# Nanobody recognition of the ribosomal processing cysteine protease Prp

Target, Prp: MIRAVFGRDRVTVMGHAGYAPKGQDIVCAAASALVFALIGSLRQEENLREVVIRPGYVTAAAKGPCRAELELVRCGLAQLAAQYPQCVEVEGNCR

Starting nanobody, numbered sequentially along the chain: DVQLVESGGGLVQPGGSLRLSCAASESTFSDYLVAWYRQGPGEQRELVAVISAKGSTWYADSVKGRFTISRDNAKNMVYLLMSNLRPEDTAVYYCNREDEEPWGQGTQVTVSS

Co-folded model of the target and the binder:
């Protein structure tokens, strides 16, 4: 299961969807695309403070406010959680 | 303003156990994801374990199965129980909310005969 944790100007995504084998897991691919879009957007705006990527773990944190970007990503992950409740869970609010 | 204080470090023999504590002075600590990091001599700080407000956990492969992160939100405490300690676990250990600087002073763990 993927667990996405939203906090102040940040998101942390832990775990694996377990929907399909690696390379065929459309749920993992969709969640990754949302997180990396956030990272790319924050970097382009020079608002990216920290990125940590480890096996089964990614954190992206902004230097300053990024509520609109975080709300967009949260909305996408929540829709995945609604369609694949065994694969994705969302925790916390954009602060 | 949140100030985190690490404690519980010490000298222990290989195979021993220690429990580290992370204390916060503010009641909102329970709303935050908290992580433990460590930094050995001449090394970069590495992420060790993470716990979310709801208790979801993650562990680095190097400590999985030996370390357990937990929290007591009523006491505004996060703990790292370290079992079967090895000399390679020797480091200064830090706890942090992922959005906070500066880092605390940390607590030293030394695993040596």
């Amino acid at each position: 299961m993927i667990r996405a944790v939203f906090g102040r100007d940040r998101v942390t995504v832990m775990g694996h969807a377990g929907y399909a084998p690696k390379g065929q897991d459309i749920v993992c691919a969709a969640a990754s695309a949302l997180v990396f879009a956030l990272i790319g957007s924050l970097r382009q705006e020079e608002n990216l403070r920290e990125v940590v990527i480890r096996p089964g773990y990614v954190t992206a944190a902004a230097k300053g406010p990024c509520r609109a970007e975080l709300e967009l990503v949260r909305c996408g992950l929540a829709q995945l959680a609604a369609q694949y409740p065994q694969c994705v869970e969302v925790e916390g609010n954009c602060r | 303003d949140v100030q985190l204080v690490e404690s519980g470090g010490g000298l222990v023999q290989p195979g021993g156990s220690l429990r580290l504590s992370c204390a916060a002075s503010e009641s909102t600590f329970s709303d935050y994801l908290v992580a433990w990091y460590r930094q050995g001599p001449g090394e970069q700080r590495e992420l060790v374990a993470v716990i979310s407000a709801k208790g979801s956990t993650w562990y680095a492969d190097s400590v999985k199965g030996r370390f357990t992160i937990s929290r007591d939100n009523a006491k505004n405490m996060v703990y790292l129980l370290m079992s079967n300690l090895r000399p390679e676990d020797t480091a200064v250990y830090y706890c942090n909310r992922e959005d906070e600087e500066p880092w605390g002073q940390g607590t030293q763990v030394t695993v040596s005969s």

All structures and binding effects described here are predicted by computation, not measured in a laboratory.

Step 1. With the nanobody's Ser56 to Ile and Glu98 to Ala, predicted binding suffers severely against the starting design, which remains the baseline. No reliable complex emerges. In the baseline, Ser56 in CDR2 hydrogen-bonds to Prp's Arg3, while Glu98 in CDR3 forms a salt bridge with Prp's Arg10 and hydrogen-bonds to its Thr12 and Tyr57. Neither replacement side chain can make such bonds.

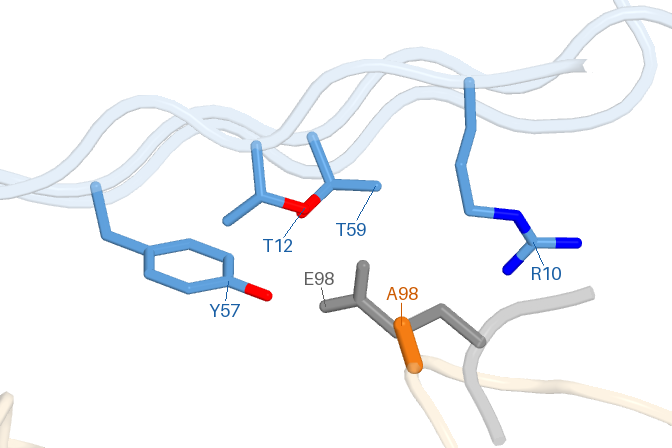
Glu98 to Ala near Prp's Arg10, Thr12 and Tyr57, with the old side chain gray, the new one orange and target residues blue. Only one of the repeated predictions is pictured each time, with dashes for its possible hydrogen bonds; some don't hold up in repeat predictions, and the text doesn't count them.

Step 2. In the presence of Val50 to Leu and Lys54 to Gly, both in CDR2, modelled binding appears greatly diminished, and the nanobody finds no convincing placement. Val50 normally rests against Prp's Tyr57, and Lys54 lies along Prp's Glu91, bonding to it through the backbone. Leucine may crowd the first site, or glycine may loosen the loop at the second.

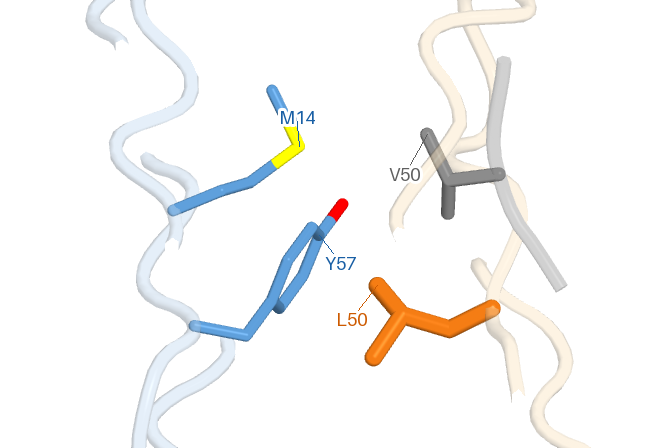
Val50 to Leu beside Prp's Met14 and Tyr57.

Step 3. The variant carrying Glu98 to Arg and Asp99 to Ser is predicted to bind far less well than the baseline. Its position on the target is unresolved. Asp99 only grazes Prp, so suspicion falls on position 98, where a positive charge replaces the acidic partner of Prp's Arg10.

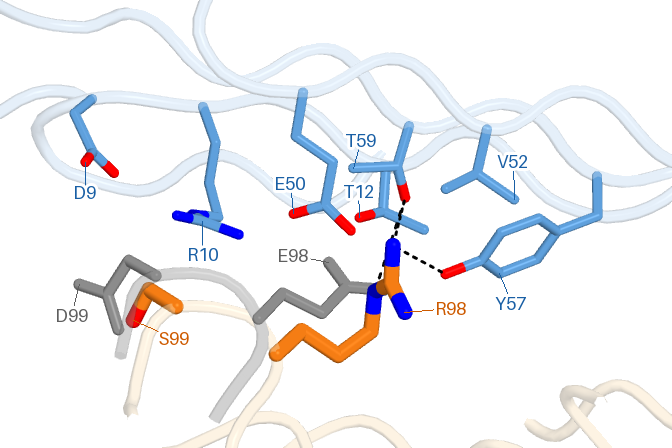
Glu98 to Arg and Asp99 to Ser, with Prp's Arg10, Thr12, Glu50 and Tyr57.

Step 4. Leu33 to Asn with Trp58 to Phe sharply weakens predicted affinity, leaving no trustworthy arrangement. Leu33 in CDR1 covers Prp's Val5 and Thr12, a job that suits polar asparagine poorly. Trp58 in CDR2 lies against Prp's Met14, Arg54 and Tyr57 and hydrogen-bonds to the backbone of its Pro55. Phenylalanine is smaller and lacks the indole NH. Either loss could matter.

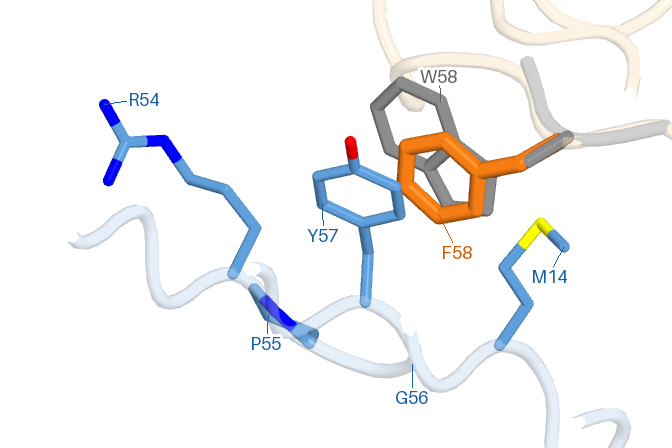
Trp58 to Phe among Prp's Met14, Arg54, Pro55 and Tyr57.

Step 5. With Ser52 to Asp and Lys54 to Arg, computed binding suffers heavily, and no dependable complex forms. Ser52 in CDR2 hydrogen-bonds to Prp's Glu91. Arginine preserves the charge at 54, whereas aspartate would set one carboxylate against another, making it the likelier cause.

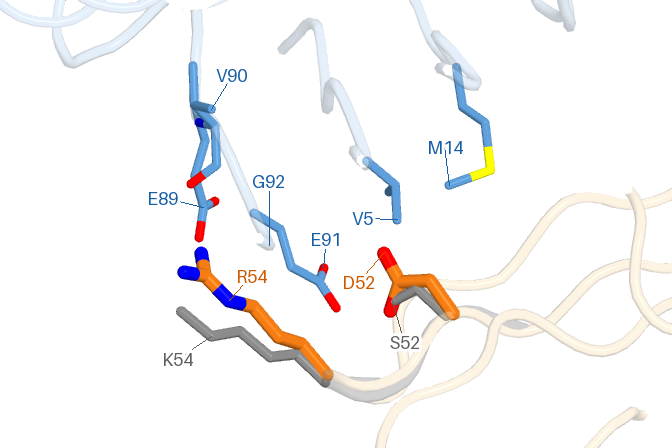
Ser52 to Asp and Lys54 to Arg, overlaid on the baseline pose near Prp's Glu89 and Glu91.

Step 6. In the presence of Lys54 to Tyr and Ser56 to Asp, predicted binding appears much reduced, with no settled orientation. Aspartate might seem a natural partner for Prp's Arg3, the contact of Ser56. Together, however, the mutations make CDR2 more negative near Prp's Glu91, which may outweigh any attraction.

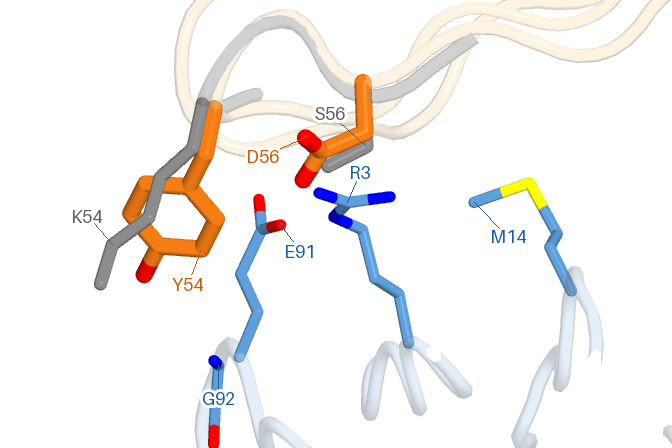
Lys54 to Tyr and Ser56 to Asp, superimposed on the baseline pose beside Prp's Arg3 and Glu91.

Step 7. The variant with Lys54 to Arg and Asp99 to Glu underperforms the baseline in predicted binding. The new arginine keeps the lysine's contacts and adds salt bridges to Prp's Glu89 and Glu91 and a hydrogen bond to its Val90 backbone. The nanobody's Glu100 also pairs with Prp's Arg10. But Glu99, longer than the aspartate, presses against Prp's Glu50, and repulsion there may outweigh these gains.

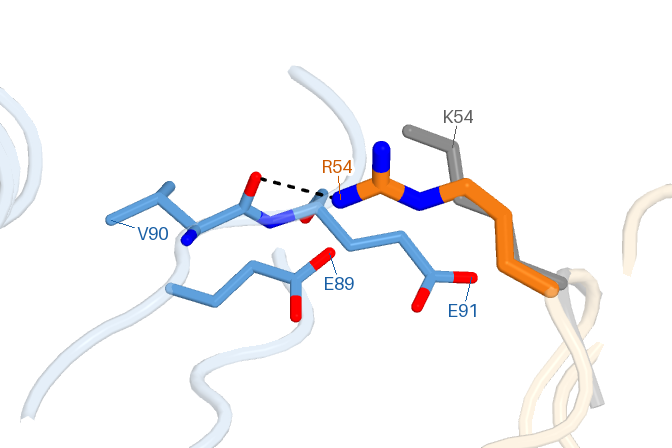
Lys54 to Arg alongside Prp's Glu89, Val90 and Glu91.

Step 8. Leu33 to Phe with Ser56 to Lys greatly lowers expected affinity, and the complex cannot be placed with confidence. An aromatic ring may be too bulky for leucine's seat on Prp's Val5 and Thr12, while lysine brings a positive charge to where serine bonds with Prp's Arg3.

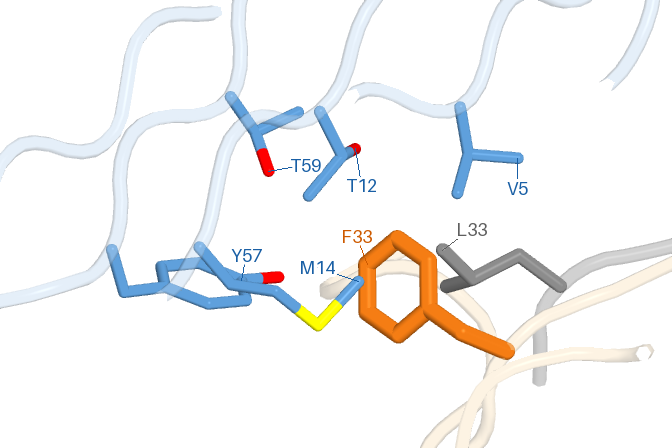
Leu33 to Phe near Prp's Val5, Thr12 and Met14.

Step 9. When Leu33 to Phe is paired with Ser52 to Lys, predicted binding suffers badly, again without a credible complex. Lysine could in principle pair with Prp's Glu91, but it is much longer than the serine that bonds there. Phenylalanine is shared with step 8, which casts suspicion on it without isolating it.

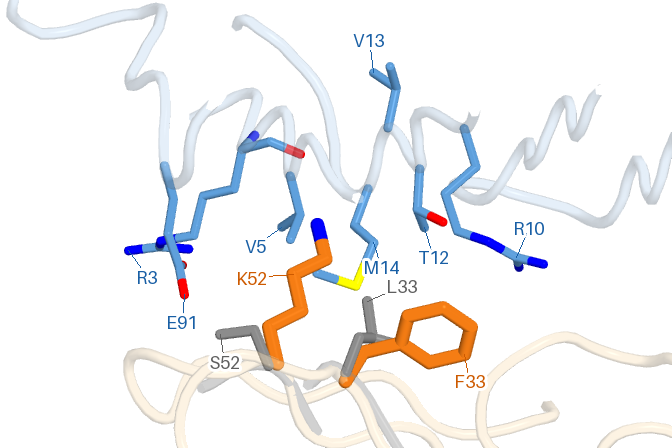
Leu33 to Phe and Ser52 to Lys, laid over the baseline pose near Prp's Val5, Thr12 and Glu91.

Step 10. In the presence of Ser56 to Ala and Glu101 to Gly, modelled binding appears enhanced, and both mutations enter the baseline. Ala56 still sits against Prp's Arg3, so the serine's hydrogen bond is evidently dispensable. Position 101 in CDR3 has no lasting target contact before or after. The contacts do not explain the gain.

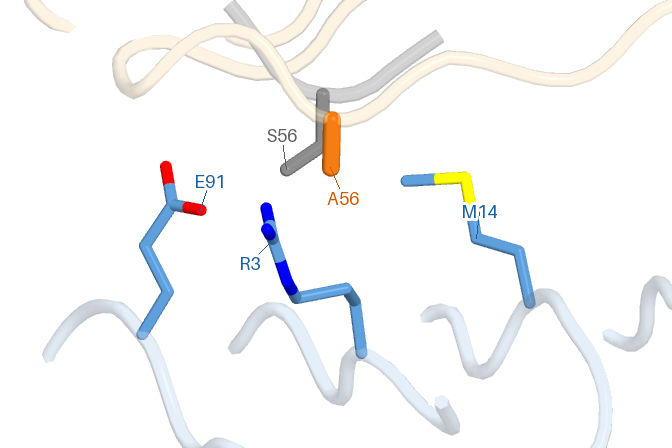
Ser56 to Ala with Prp's Arg3, Met14 and Glu91.

Step 11. The variant with Asp31 to Arg and Ala53 to Pro outperforms the baseline in predicted binding and replaces it. Position 31 in CDR1 makes no steady contact either way. Pro53, lacking a backbone NH, gives up alanine's hydrogen bond to Prp's Glu91 and only brushes that residue and Val5. In CDR3, Glu98 recovers its bond to Prp's Tyr57, and Glu100 settles against Prp's Arg10, though close to the like-charged Asp9. Proline may stiffen CDR2 usefully, but neither mutation can be credited alone.

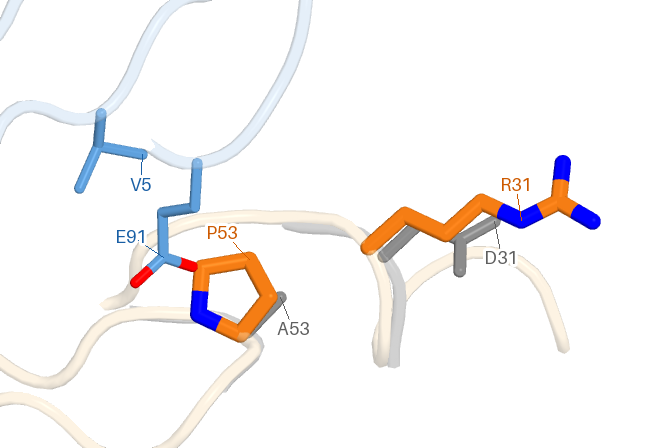
Ala53 to Pro and Asp31 to Arg, shown with Prp's Val5 and Glu91.

Step 12. Ser52 to Asp with Lys54 to Asn markedly weakens predicted affinity, and no reliable binding mode remains. As in step 5, an acid replaces the hydroxyl that bonds to Prp's Glu91, and here the neighbouring positive charge also disappears. Both results are consistent with repulsion at position 52.

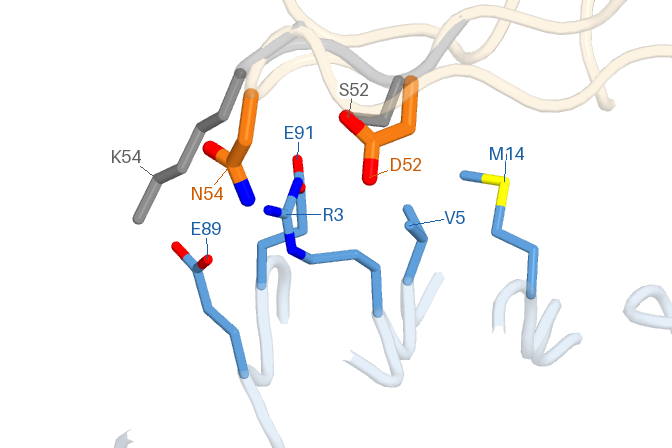
Ser52 to Asp and Lys54 to Asn, overlaid on the baseline pose near Prp's Glu89 and Glu91.

Step 13. With Pro53 to Tyr and Glu98 to Met, computed binding suffers. Tyr53 scarcely reaches Prp's Glu91. Met98 retains the backbone hydrogen bond to Prp's Arg10 but loses glutamate's salt bridge, its packing and its bonds to Prp's Thr12 and Tyr57. The nanobody's Glu100 also lets go of Arg10. A side chain of similar length apparently cannot stand in for the carboxylate.

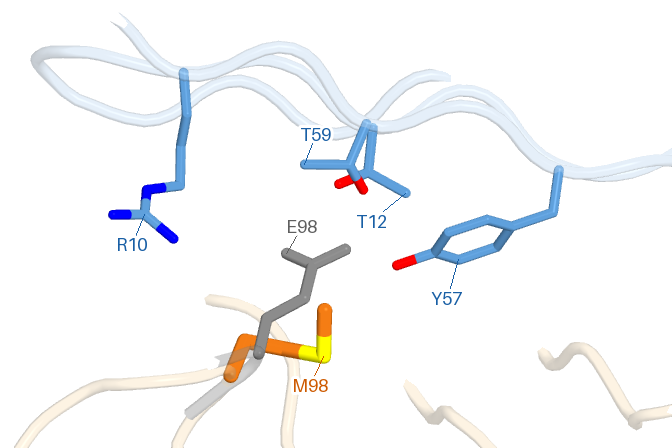
Glu98 to Met facing Prp's Arg10, Thr12 and Tyr57.

Step 14. In the presence of Ala56 to Tyr and Asp99 to Glu, predicted binding appears diminished. Tyr56 keeps the contact with Prp's Arg3 and extends to its Glu89, adding packing and a hydrogen bond. Glu99, like the aspartate before it, lies unfavorably near Prp's Glu50. As in step 7, extra contacts bring no net gain alongside Glu99, although tyrosine's bulk may carry its own cost.

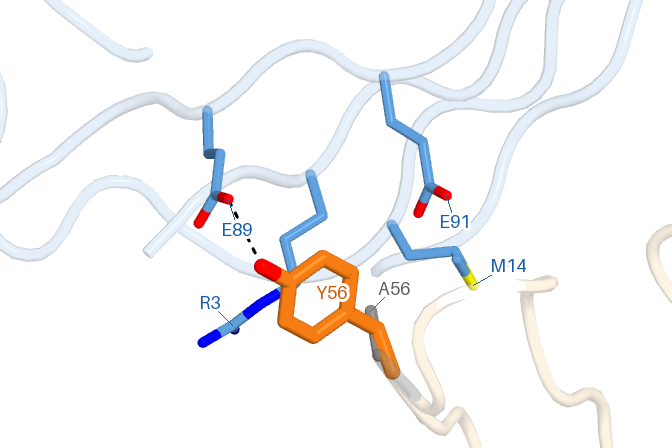
Ala56 to Tyr near Prp's Arg3 and Glu89.

Step 15. The variant with Lys54 to Arg and Asp99 to Asn surpasses the baseline in predicted binding, and both mutations are carried forward. The arginine preserves the contacts with Prp's Glu91 and adds a salt bridge to its Glu89. Neutral Asn99 turns a like-charge encounter with Prp's Glu50 into a hydrogen bond. The contrast with step 7 suggests that the charge at 99 matters, although the baselines differ.

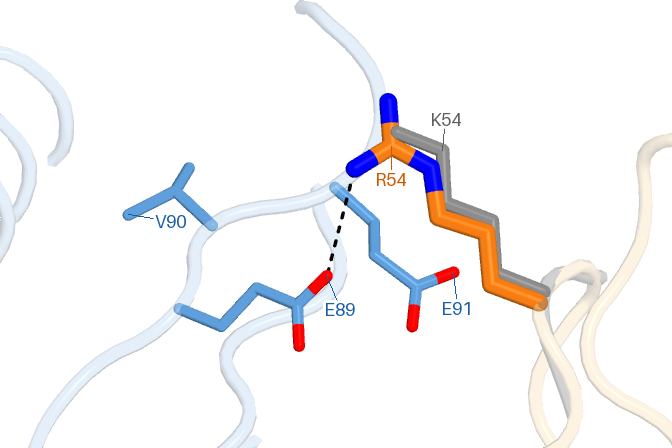
Lys54 to Arg beside Prp's Glu89, Val90 and Glu91.

Step 16. Ser52 to Val with Thr57 to Tyr, both in CDR2, weakens predicted affinity. Val52 nestles against Prp's Val5, Met14 and Glu91 but cannot hydrogen-bond to the glutamate, and the nanobody's Val50 loses contact with Met14. The nanobody's residue 57 only skims Met14 in either form. The added packing seems a poor exchange for the hydroxyl.

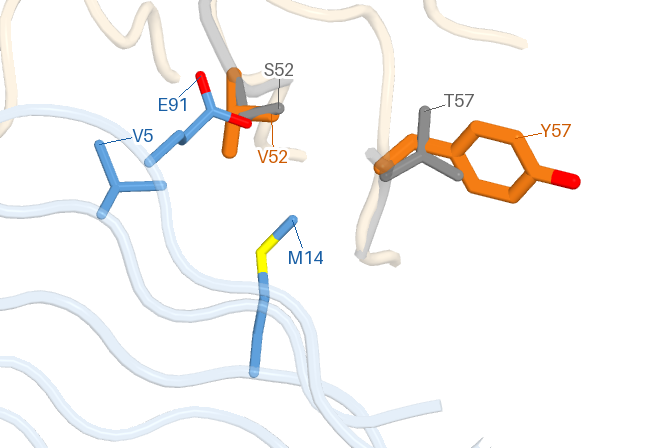
Ser52 to Val and Thr57 to Tyr, with Prp's Val5, Met14 and Glu91.

Step 17. With Leu33 to Lys and Ser52 to Gly, modelled binding suffers severely, and no convincing complex is found. Lysine brings a charge to the largely nonpolar contact with Prp's Val5 and Thr12, while glycine removes the side chain that bonds to Prp's Glu91. Either could be responsible.

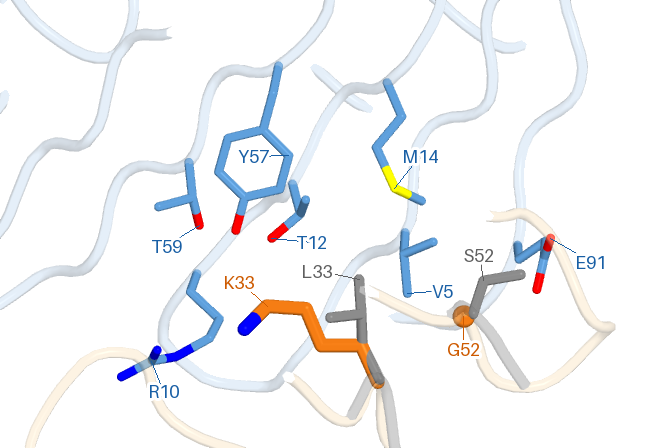
Leu33 to Lys and Ser52 to Gly near Prp's Val5, Thr12 and Glu91.

Step 18. In the presence of Ser52 to Gly and Glu98 to Ile, predicted binding appears greatly diminished. Gly52 makes no lasting contact, and the nanobody's Arg54 trades its backbone bond to Prp's Glu91 for a salt bridge. Ile98 keeps only the backbone bond to Prp's Arg10, and the nanobody's Glu100 loses its salt bridge with Prp's Arg49. Polar anchors are lost in both loops, which probably explains the size of the fall.

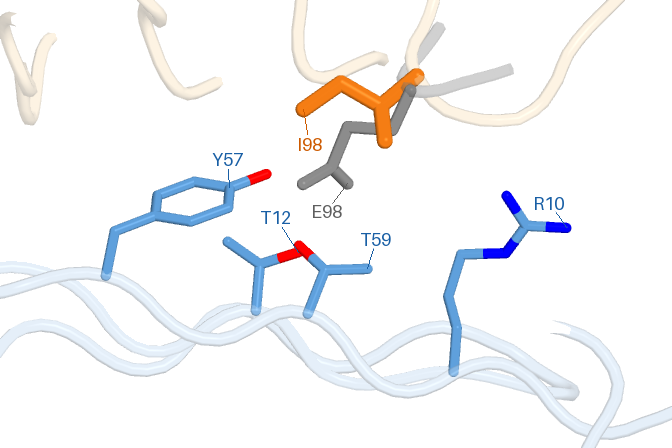
Glu98 to Ile beside Prp's Arg10, Thr12 and Tyr57.

The best design is the baseline from step 15, carrying Asp31 to Arg, Ala53 to Pro, Lys54 to Arg, Ser56 to Ala, Asp99 to Asn and Glu101 to Gly. It is predicted to bind far better than the starting nanobody, through a confidently modelled interface.

Final nanobody: DVQLVESGGGLVQPGGSLRLSCAASESTFSRYLVAWYRQGPGEQRELVAVISPRGATWYADSVKGRFTISRDNAKNMVYLLMSNLRPEDTAVYYCNRENEGPWGQGTQVTVSS

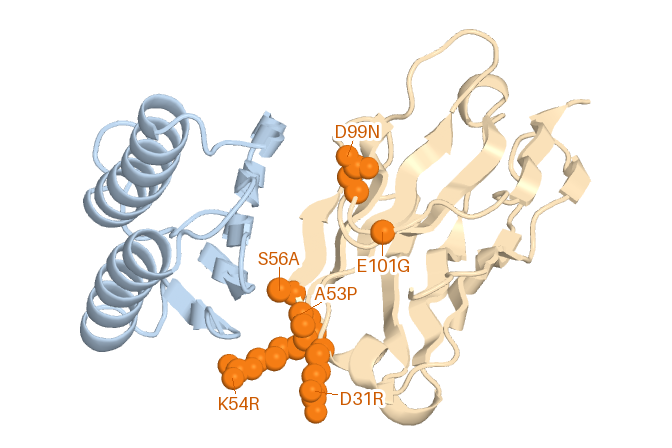
The final complex, with Prp pale blue, the nanobody pale orange and side chains that differ from the start as orange spheres.

The predictions favor a nanobody that covers Prp's exposed strands with closely fitted hydrophobic side chains. Leu33 meets the target's Val5 and Thr12, framework Leu47 meets its Tyr57, and Val50 and Trp58 meet its Met14 and Tyr57, with the tryptophan also bonding to the Pro55 backbone.

Around this core they favor matched polar groups. In CDR2, these are a small hydroxyl at 52 for Prp's Glu91 and arginine at 54 for its Glu89, accompanied by proline at 53 and a compact alanine at 56 against its Arg3. In CDR3, they are glutamate at 98 for Prp's Arg10, Thr12 and Tyr57, a neutral amide at 99 for its Glu50, and glutamate at 100 for its Arg10 and Arg49.

The predictions disfavor acids facing Prp's glutamates from positions 52 and 99, large or charged residues at 56, and every tested replacement of Leu33, Val50, Ser52, Trp58 or Glu98. Because all mutations come in pairs, each single-position preference remains an inference.